A phenylalanine sat on a strand of the target, near a loop bearing a methionine, in a site that also held a tyrosine and several charged side chains. The target was a bacterial secretion system C-terminal sorting domain-containing protein, and the binder was a 121-residue nanobody. All structures and binding effects described here were computed, not measured.

Target sequence: MEKIYDALLAGDPSDAVVASEYILGSAYPNPFNPETSLTLALPQTARADVIVYNAMGRQVAVLNQGILPAGQHNLVFNGSNLSSGVYFVTAQIAGQTSQVQKIVLMK

Starting nanobody: QVQLVETGGGSVQAGDSLTLSCAASERPARLTMLGWYRQVPGKEREPVAALLIALDEPNYADSVEGRFTISRDNAKNTMYLRMSSLKPEDTAVYYCAARRLGGRDGGSDYWGQGTQVTVSS

Folding the sequences together gives this model.
């Protein structure tokens, strides 16, 4: 008996839309030198823009800009040509609120 | 439409302090960073102080580190720049910004019209 399948008892259709929200995994290693990786989980195929900024808001890297299929994606950030310090990884999918995480480059 | 208005500028002597205020008519959605920038005629606008909203973490240009402090009052939609130990080289037009970094639209920023700060030696 799949009463939960009718969505009315397990949640409404808006819960399913919320479940399409992306998840940006924590960068590892962090602190890093000079390279770190992040996992981006997409419940559905969507445009995903993952961009790195320095502490003053200057863009220093684009890790992805375009459509990615549903699933998990490994994104690599290399800071070889950057100064030690704090950086921010932003991820925005299909116009949803951006996620932000701090990463620390320690050369 | 969001409007940012700077106040608190003026003429002072080297060593003096000033506090700039930046009031917003309403809070824009999805901001990532608040900031203060300055521009000397004939030069590019340069960052002075930035506050990353998600982490509530201030960062400063090397030239002002230890002398300037960015802060905010969310209830009043206002941010501040406290400037101490002012030097003649701090003379510039100061702009506040509310910034929406990232995304497919290349970001969206809101800027004030600027306030003059003049520091005499």
């Amino acid at each position: 008996m799949e009463k939960i399948y009718d969505a009315l008892l397990a949640g409404d259709p808006s819960d399913a839309v919320v479940a399409s929200e992306y998840i940006l995994g924590s960068a590892y290693p962090n602190p890093f030198n000079p390279e770190t990786s992040l996992t981006l989980a997409l419940p559905q195929t969507a445009r995903a823009d993952v961009i790195v900024y320095n502490a003053m808001g200057r863009q220093v890297a684009v890790l992805n800009q375009g459509i990615l299929p549903a699933g998990q994606h490994n994104l690599v950030f290399n800071g070889s040509n950057l100064s030690s310090g704090v950086y921010f990884v932003t991820a925005q999918i299909a116009g949803q609120t951006s996620q932000v995480q701090k990463i620390v480059l320690m050369k | 439409q969001v409007q940012l208005v700077e106040t608190g500028g003026g003429s002072v002597q080297a060593g003096d302090s000033l506090t700039l205020s930046c009031a917003a008519s309403e809070r824009p959605a999805r901001l990532t960073m608040l900031g203060w920038y300055r521009q000397v005629p004939g030069k590019e606008r340069e960052p002075v102080a930035a506050l990353l909203i998600a982490l509530d973490e201030p960062n400063y240009a090397d030239s002002v580190e230890g002398r300037f402090t960015i802060s905010r009052d969310n209830a009043k939609n206002t941010m501040y720049l406290r400037m101490s130990s002012l030097k003649p080289e701090d003379t510039a037009v100061y702009y506040c910004a509310a910034r929406r970094l990232g995304g497919r639209d290349g970001g969206s920023d809101y800027w004030g019209q600027g306030t003059q700060v003049t520091v005499s030696s």

Initially, the nanobody's CDR2 loop covered target Phe88, Met56 and Lys102, while CDR3 reached target Tyr53, Arg47 and Asp49. Numbering is sequential along each chain, not by an antibody scheme. Each design mutated the best nanobody so far, called the template.

## Design 1: Leu52Gly + Leu101Trp + Gly102Thr

Binder Leu52 rested on target Phe88 and Val100, and Leu101 on target Tyr53 and Gly57. Gly102 made a backbone hydrogen bond to that tyrosine. Incorporating the three mutations was predicted to reduce affinity. No reliable binding pose emerged, perhaps because glycine left the phenylalanine uncovered or the larger CDR3 residues fitted poorly.

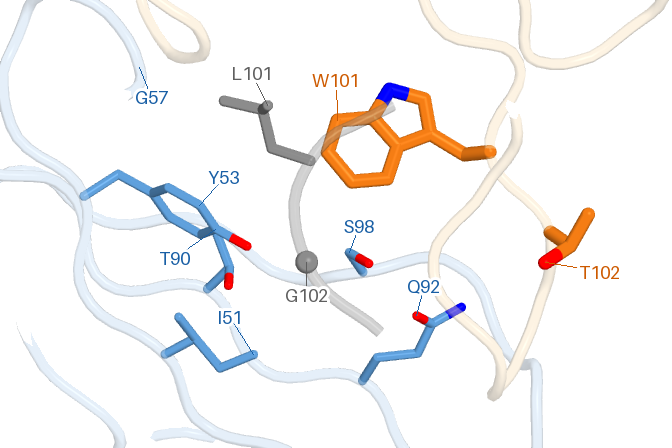
Leu101Trp and Gly102Thr overlaid on the template's pose, with old side chains gray, new ones orange, and target residues including Tyr53 and Gly57 blue. Here and below, any dashes link polar atoms that lie close in one sampled model; a bond that most other predictions lack is treated as absent in the text.

## Design 2: Gly103Arg

Binder Gly103 only grazed target Asp49, Ile51 and Gln92. The arginine variant's affinity was estimated to be lower than the template's. It could not be placed confidently, so arginine may have been too bulky to exploit the nearby negative charge.

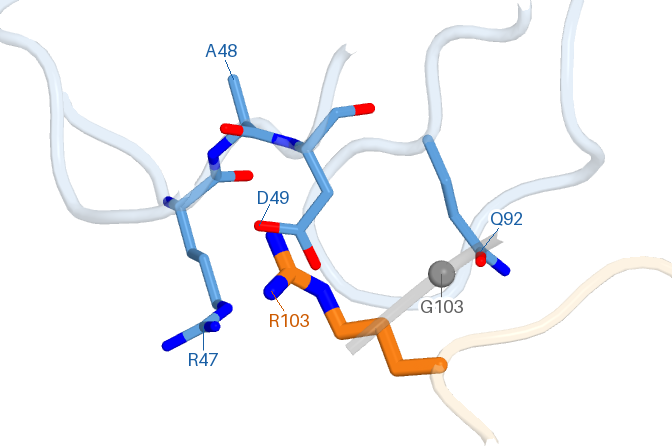
Gly103Arg overlaid on the template's pose near target Arg47, Asp49 and Gln92.

## Design 3: Ala50Tyr + Leu52Lys + Leu101Gln

Binder Ala50 touched target Met56, while the two leucines met target Phe88, Val100, Tyr53 and Gly57. Predicted affinity turned out lower. The pose was uncertain, but polar replacements for both leucines plausibly cost hydrophobic contact.

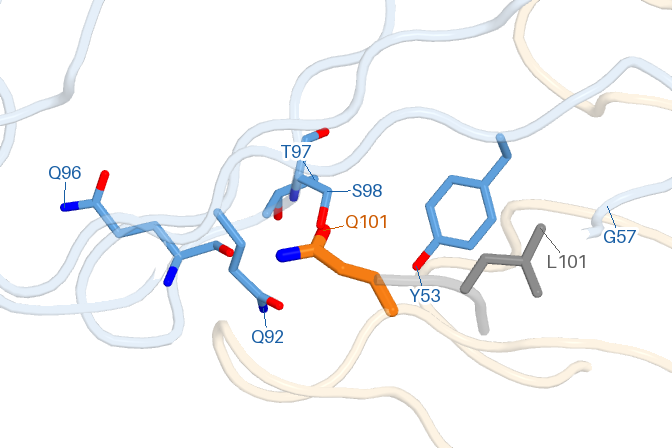
Leu101Gln overlaid on the template's pose near target Tyr53 and Gly57.

## Design 4: Leu52Phe + Gly102Ala + Arg104Gly

Binder Leu52 lay against target Phe88 and Val100, and Gly102 hydrogen-bonded to target Tyr53. Arg104 touched target Arg47 and made a backbone hydrogen bond to target Asp49. These mutations were predicted to boost affinity, and the design became the template.

Both backbone bonds survived, and Phe52 rested on target Phe88. Binder Leu55 gained target Val100 and Gln101, and binder Asn59 reached target Phe88, although binder Met33 lost its contacts. Packing between aromatic rings may have helped, but no mutation could be credited alone.

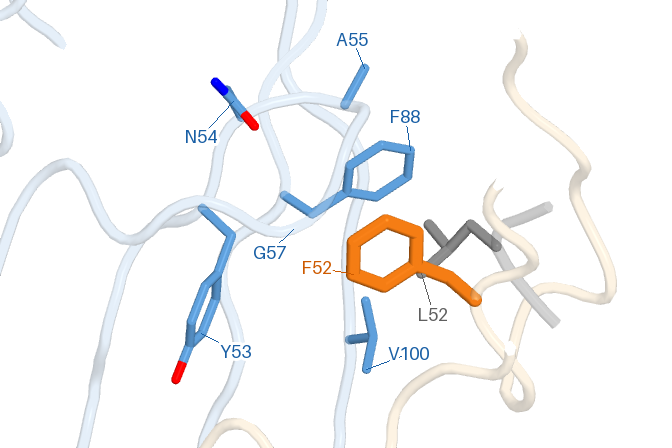
Leu52Phe with target Tyr53, Phe88 and Val100.

## Design 5: Arg30Thr + Asn59Asp + Leu101Tyr

Binder Arg30 brushed target Gln92, Asn59 contacted target Ala55 and Phe88, and Leu101 now both touched target Tyr53 and made a backbone hydrogen bond to it. Affinity was estimated to be far below the template's. No convincing pose formed, and a charge beside nonpolar residues was one possible cause.

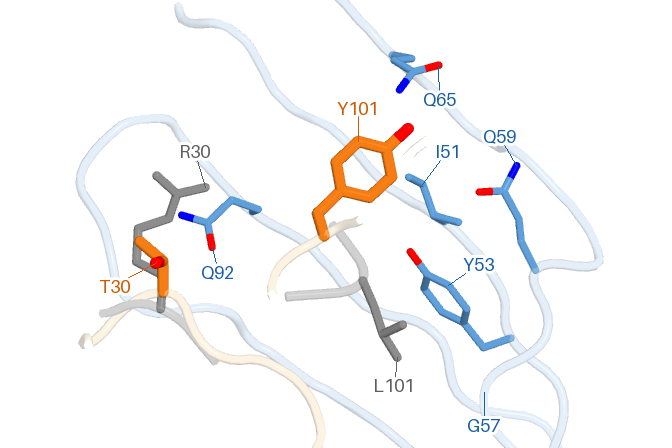
Leu101Tyr and Arg30Thr overlaid on the template's pose near target Tyr53 and Gln92.

## Design 6: Arg30Glu + Ala50Thr + Leu101Glu

Binder Arg30 skimmed target Gln92, Ala50 met target Met56, and Leu101 held target Tyr53. Computed affinity came out far lower, without a dependable pose. Glutamate is costly to remove from water, which may have made it a poor substitute for leucine.

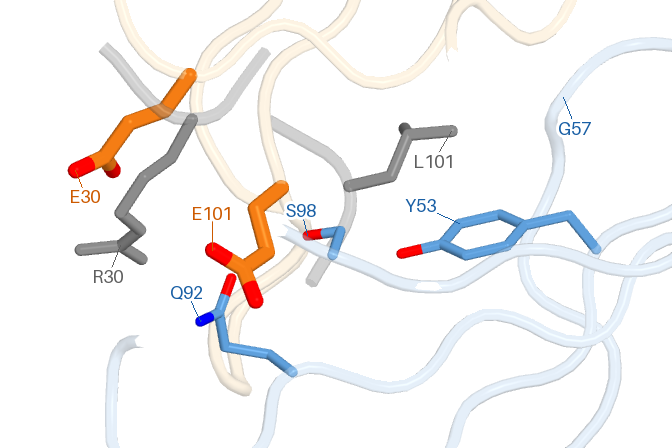
Leu101Glu and Arg30Glu with target Tyr53, Gly57 and Gln92.

## Design 7: Phe52Glu + Leu55Ile + Asn59Asp

All three original residues touched target Phe88. Leu55 also reached target Val100, Gln101 and Lys102, and Asn59 reached target Ala55. The mutations were predicted to reduce affinity sharply. The pose was unresolved, possibly because two new acids suited the aromatic patch badly.

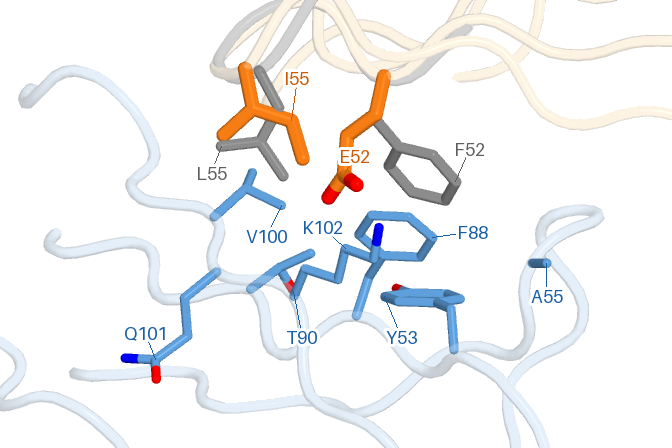
Leu55Ile and Phe52Glu overlaid on the template's pose near target Phe88, Val100 and Lys102.

## Design 8: Phe52Trp

Binder Phe52 leaned on target Phe88 alone. The tryptophan variant's affinity was estimated to be far higher, making it the new template.

Trp52 spanned target Tyr53, Phe88 and Val100 and hydrogen-bonded to the backbone of target Ala55. Binder Leu101 lost its backbone bond but regained target Gly57. Tryptophan probably succeeded by offering both a broader ring surface and an NH donor, which phenylalanine's side chain lacks.

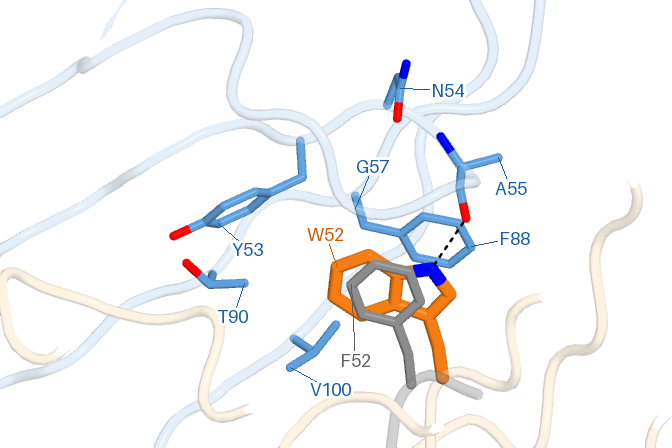
Phe52Trp with target Tyr53, Ala55, Phe88 and Val100.

## Design 9: Trp52Arg + Glu57Lys + Ala102Ser

Binder Trp52 covered the aromatic patch, Glu57 touched target Phe88 and formed a salt bridge with target Lys102, and Ala102 made a backbone bond to target Tyr53. Predicted affinity turned out much lower, with no trustworthy pose. Losing the ring and setting lysine against lysine were both plausible causes.

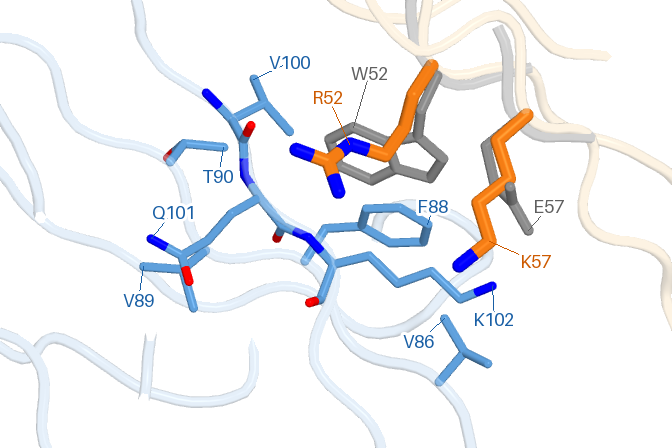
Trp52Arg and Glu57Lys overlaid on the template's pose near target Phe88, Val100 and Lys102.

## Design 10: Gly104Arg

In this template, binder Gly104 made only glancing contact with target Gln65. Restoring arginine was predicted to leave affinity about the same, so the template stayed. Arg104 lay against target Arg47, where repulsion between like charges may have cancelled the added packing.

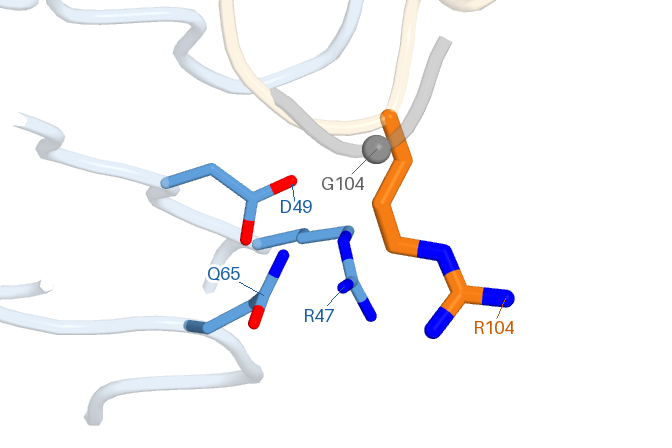
Gly104Arg with target Arg47, Asp49 and Gln65.

## Design 11: Glu57Asp + Gly104Phe + Gly107Asp

Binder Glu57 touched target Phe88 and paired with target Lys102, Gly104 grazed target Gln65, and Gly107 had no consistent partner. Affinity was estimated to be higher than the template's, and all three mutations were carried forward.

The pose shifted, and Phe104 settled against target Arg47, Asp49, Gln92, Ile93 and Ala94. Binder Asp57 kept the salt bridge, Leu101 recovered its backbone bond, and Asp107 found no lasting contact. The uncharged ring's new packing seemed the likeliest contributor, though it was not tested alone.

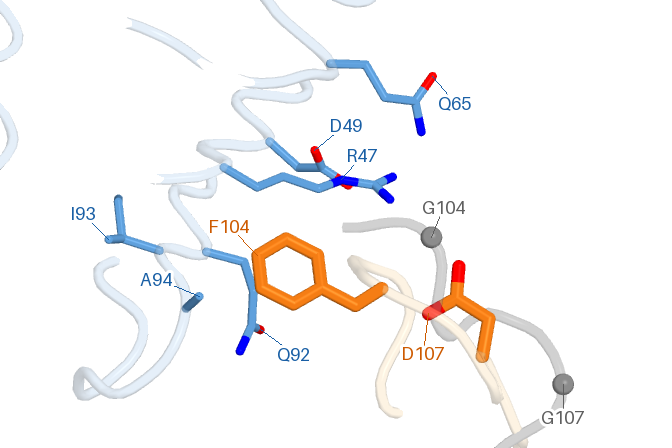
Gly104Phe and Gly107Asp with target Arg47, Asp49, Gln92, Ile93 and Ala94.

## Design 12: Trp52Phe

Binder Trp52 now contacted target Tyr53, Ala55, Gly57, Phe88 and Val100, with its hydrogen bond intact. Modelled affinity after the reversal was far lower. The nanobody shifted, and Phe52 retained only target Phe88. Mirroring design 8, this suggested that an aromatic ring was not enough without tryptophan's reach or its hydrogen bond.

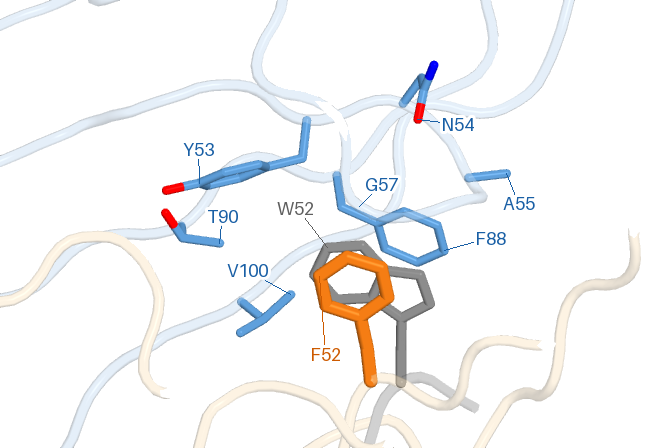
Trp52Phe with target Tyr53, Ala55, Phe88 and Val100.

## Design 13: Met33Gln + Asp57Tyr + Phe104Ile

Binder Met33 was back against target Met56 and Gly57, Asp57 paired with target Lys102, and Phe104 covered the patch around target Gln92. The mutations were predicted to reduce affinity greatly.

In an altered pose, Gln33 hardly reached the target, Tyr57 packed without a salt bridge, and Ile104 had no stable contact. Any of these losses could have contributed.

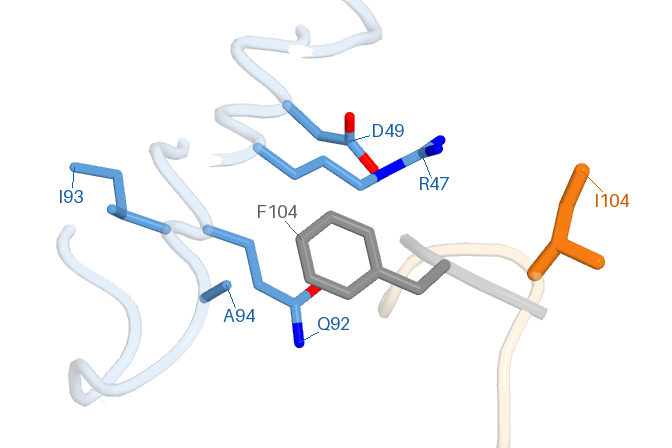
Phe104Ile with target Arg47, Asp49 and Gln92.

## Design 14: Gly103Ser

Binder Gly103 lightly touched target Arg47, Asp49 and Gln92. The serine variant's affinity was estimated to be close to that of the template, which was kept. Ser103 hydrogen-bonded to target Asp49 and made a backbone bond to target Gln92. Such bonds may merely have replaced bonds to water.

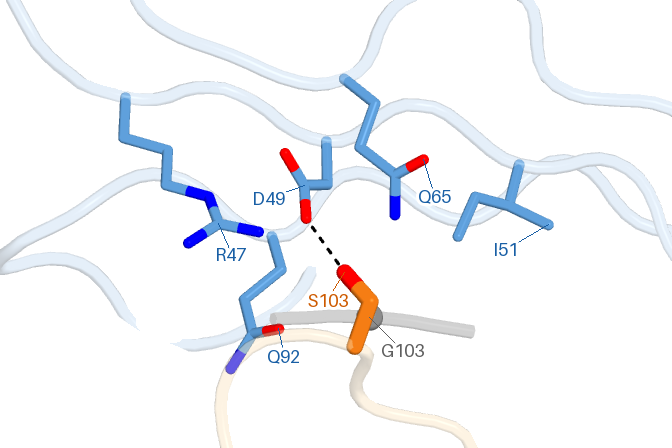
Gly103Ser with target Arg47, Asp49 and Gln92.

## Design 15: Ala50Val + Ala54Gly + Asp57Tyr

Binder Ala50 touched target Met56, Ala54 brushed target Val100, and Asp57 met target Phe88 and Lys102. Computed affinity turned out far lower.

Val50 and Tyr57 kept the same neighbours, but the pose moved, Gly54 lost touch, and both the salt bridge and binder Leu101's backbone bond disappeared. The missing charge pair was a likely factor.

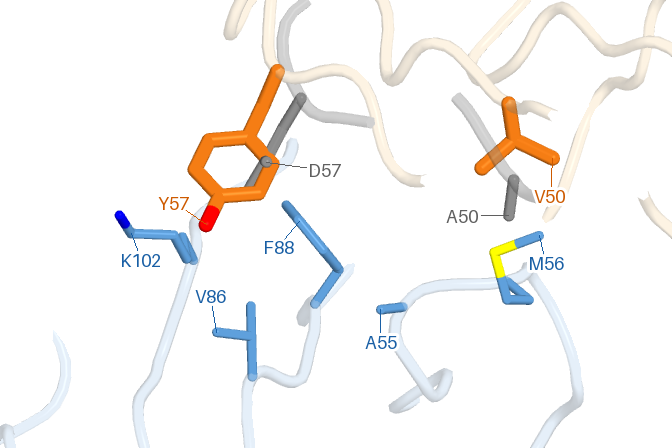
Asp57Tyr and Ala50Val with target Met56, Phe88 and Lys102.

## Design 16: Ala50Gly + Ala54Leu + Asp57Thr

The same binder positions, facing target Met56, Val100, Phe88 and Lys102, received different residues. This combination was predicted to reduce affinity steeply.

As the nanobody repositioned, Leu54 gained packing against target Val100 and Trp52 reached target Thr90. However, Gly50 nearly lost target Met56, and the salt bridge and binder Leu101's backbone bond vanished. The extra packing apparently could not compensate.

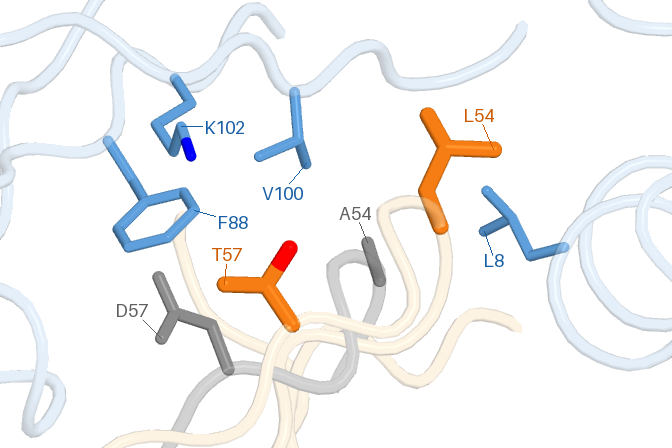
Ala54Leu and Asp57Thr with target Phe88, Val100 and Lys102.

## Design 17: Asp57Asn + Asn59Ile + Arg99Tyr

Binder Asp57 paired with target Lys102, Asn59 touched target Ala55 and Phe88, and Arg99 skimmed target Met56 and Gly57. Affinity was estimated to be far lower than the template's. With no reliable pose, contacts could not explain the drop, although the acid had again been removed.

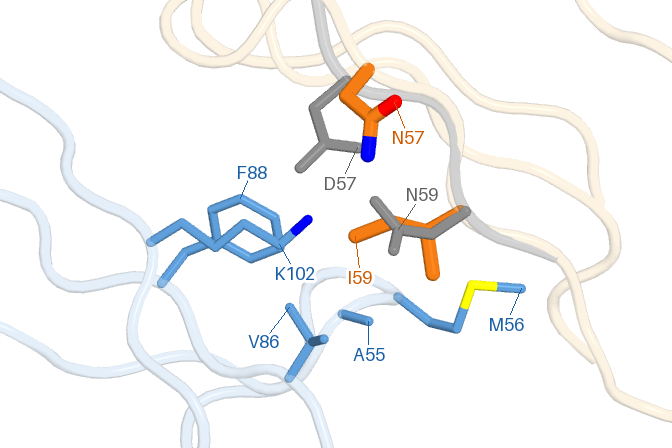
Asn59Ile and Asp57Asn overlaid on the template's pose near target Ala55, Phe88 and Lys102.

## The final nanobody

Design 11 was the best overall, with predicted binding far stronger than the starting nanobody's. It carried Leu52Trp + Glu57Asp + Gly102Ala + Arg104Phe + Gly107Asp, accumulated through designs 4, 8 and 11.

Final sequence: QVQLVETGGGSVQAGDSLTLSCAASERPARLTMLGWYRQVPGKEREPVAALWIALDDPNYADSVEGRFTISRDNAKNTMYLRMSSLKPEDTAVYYCAARRLAGFDGDSDYWGQGTQVTVSS

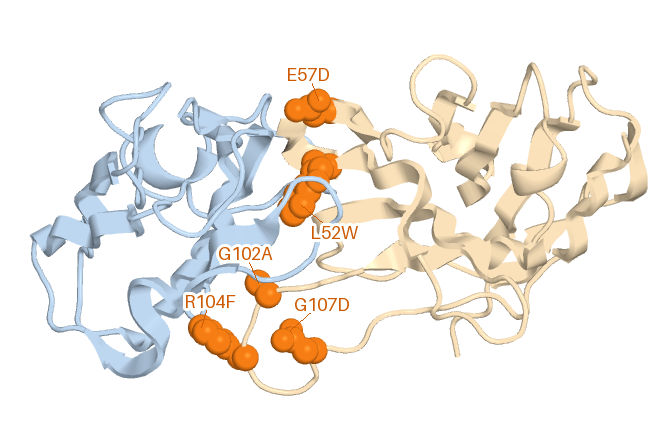
The final complex, with the target pale blue, the nanobody pale orange, and side chains that differ from the start as orange spheres.

## What this target wanted

The predictions most clearly favored tryptophan at binder position 52, covering target Tyr53, Phe88 and Val100 while hydrogen-bonding to the backbone of target Ala55. They also favored an acid at 57 opposite target Lys102 and phenylalanine at 104 beside target Arg47 and Gln92, although that evidence came from combined mutations.

Around these, the preferred design kept binder Met33, Pro47 and a small Ala50 against target Met56, binder Leu55 and Asn59 around target Phe88, and binder Leu101 on target Tyr53.

The predictions disfavored designs that put charge at binder position 52 or 59, removed the acid at 57, or replaced Leu101, all tested alongside other changes. At binder position 103 they favored staying small: glycine or serine was tolerated, and arginine was best avoided.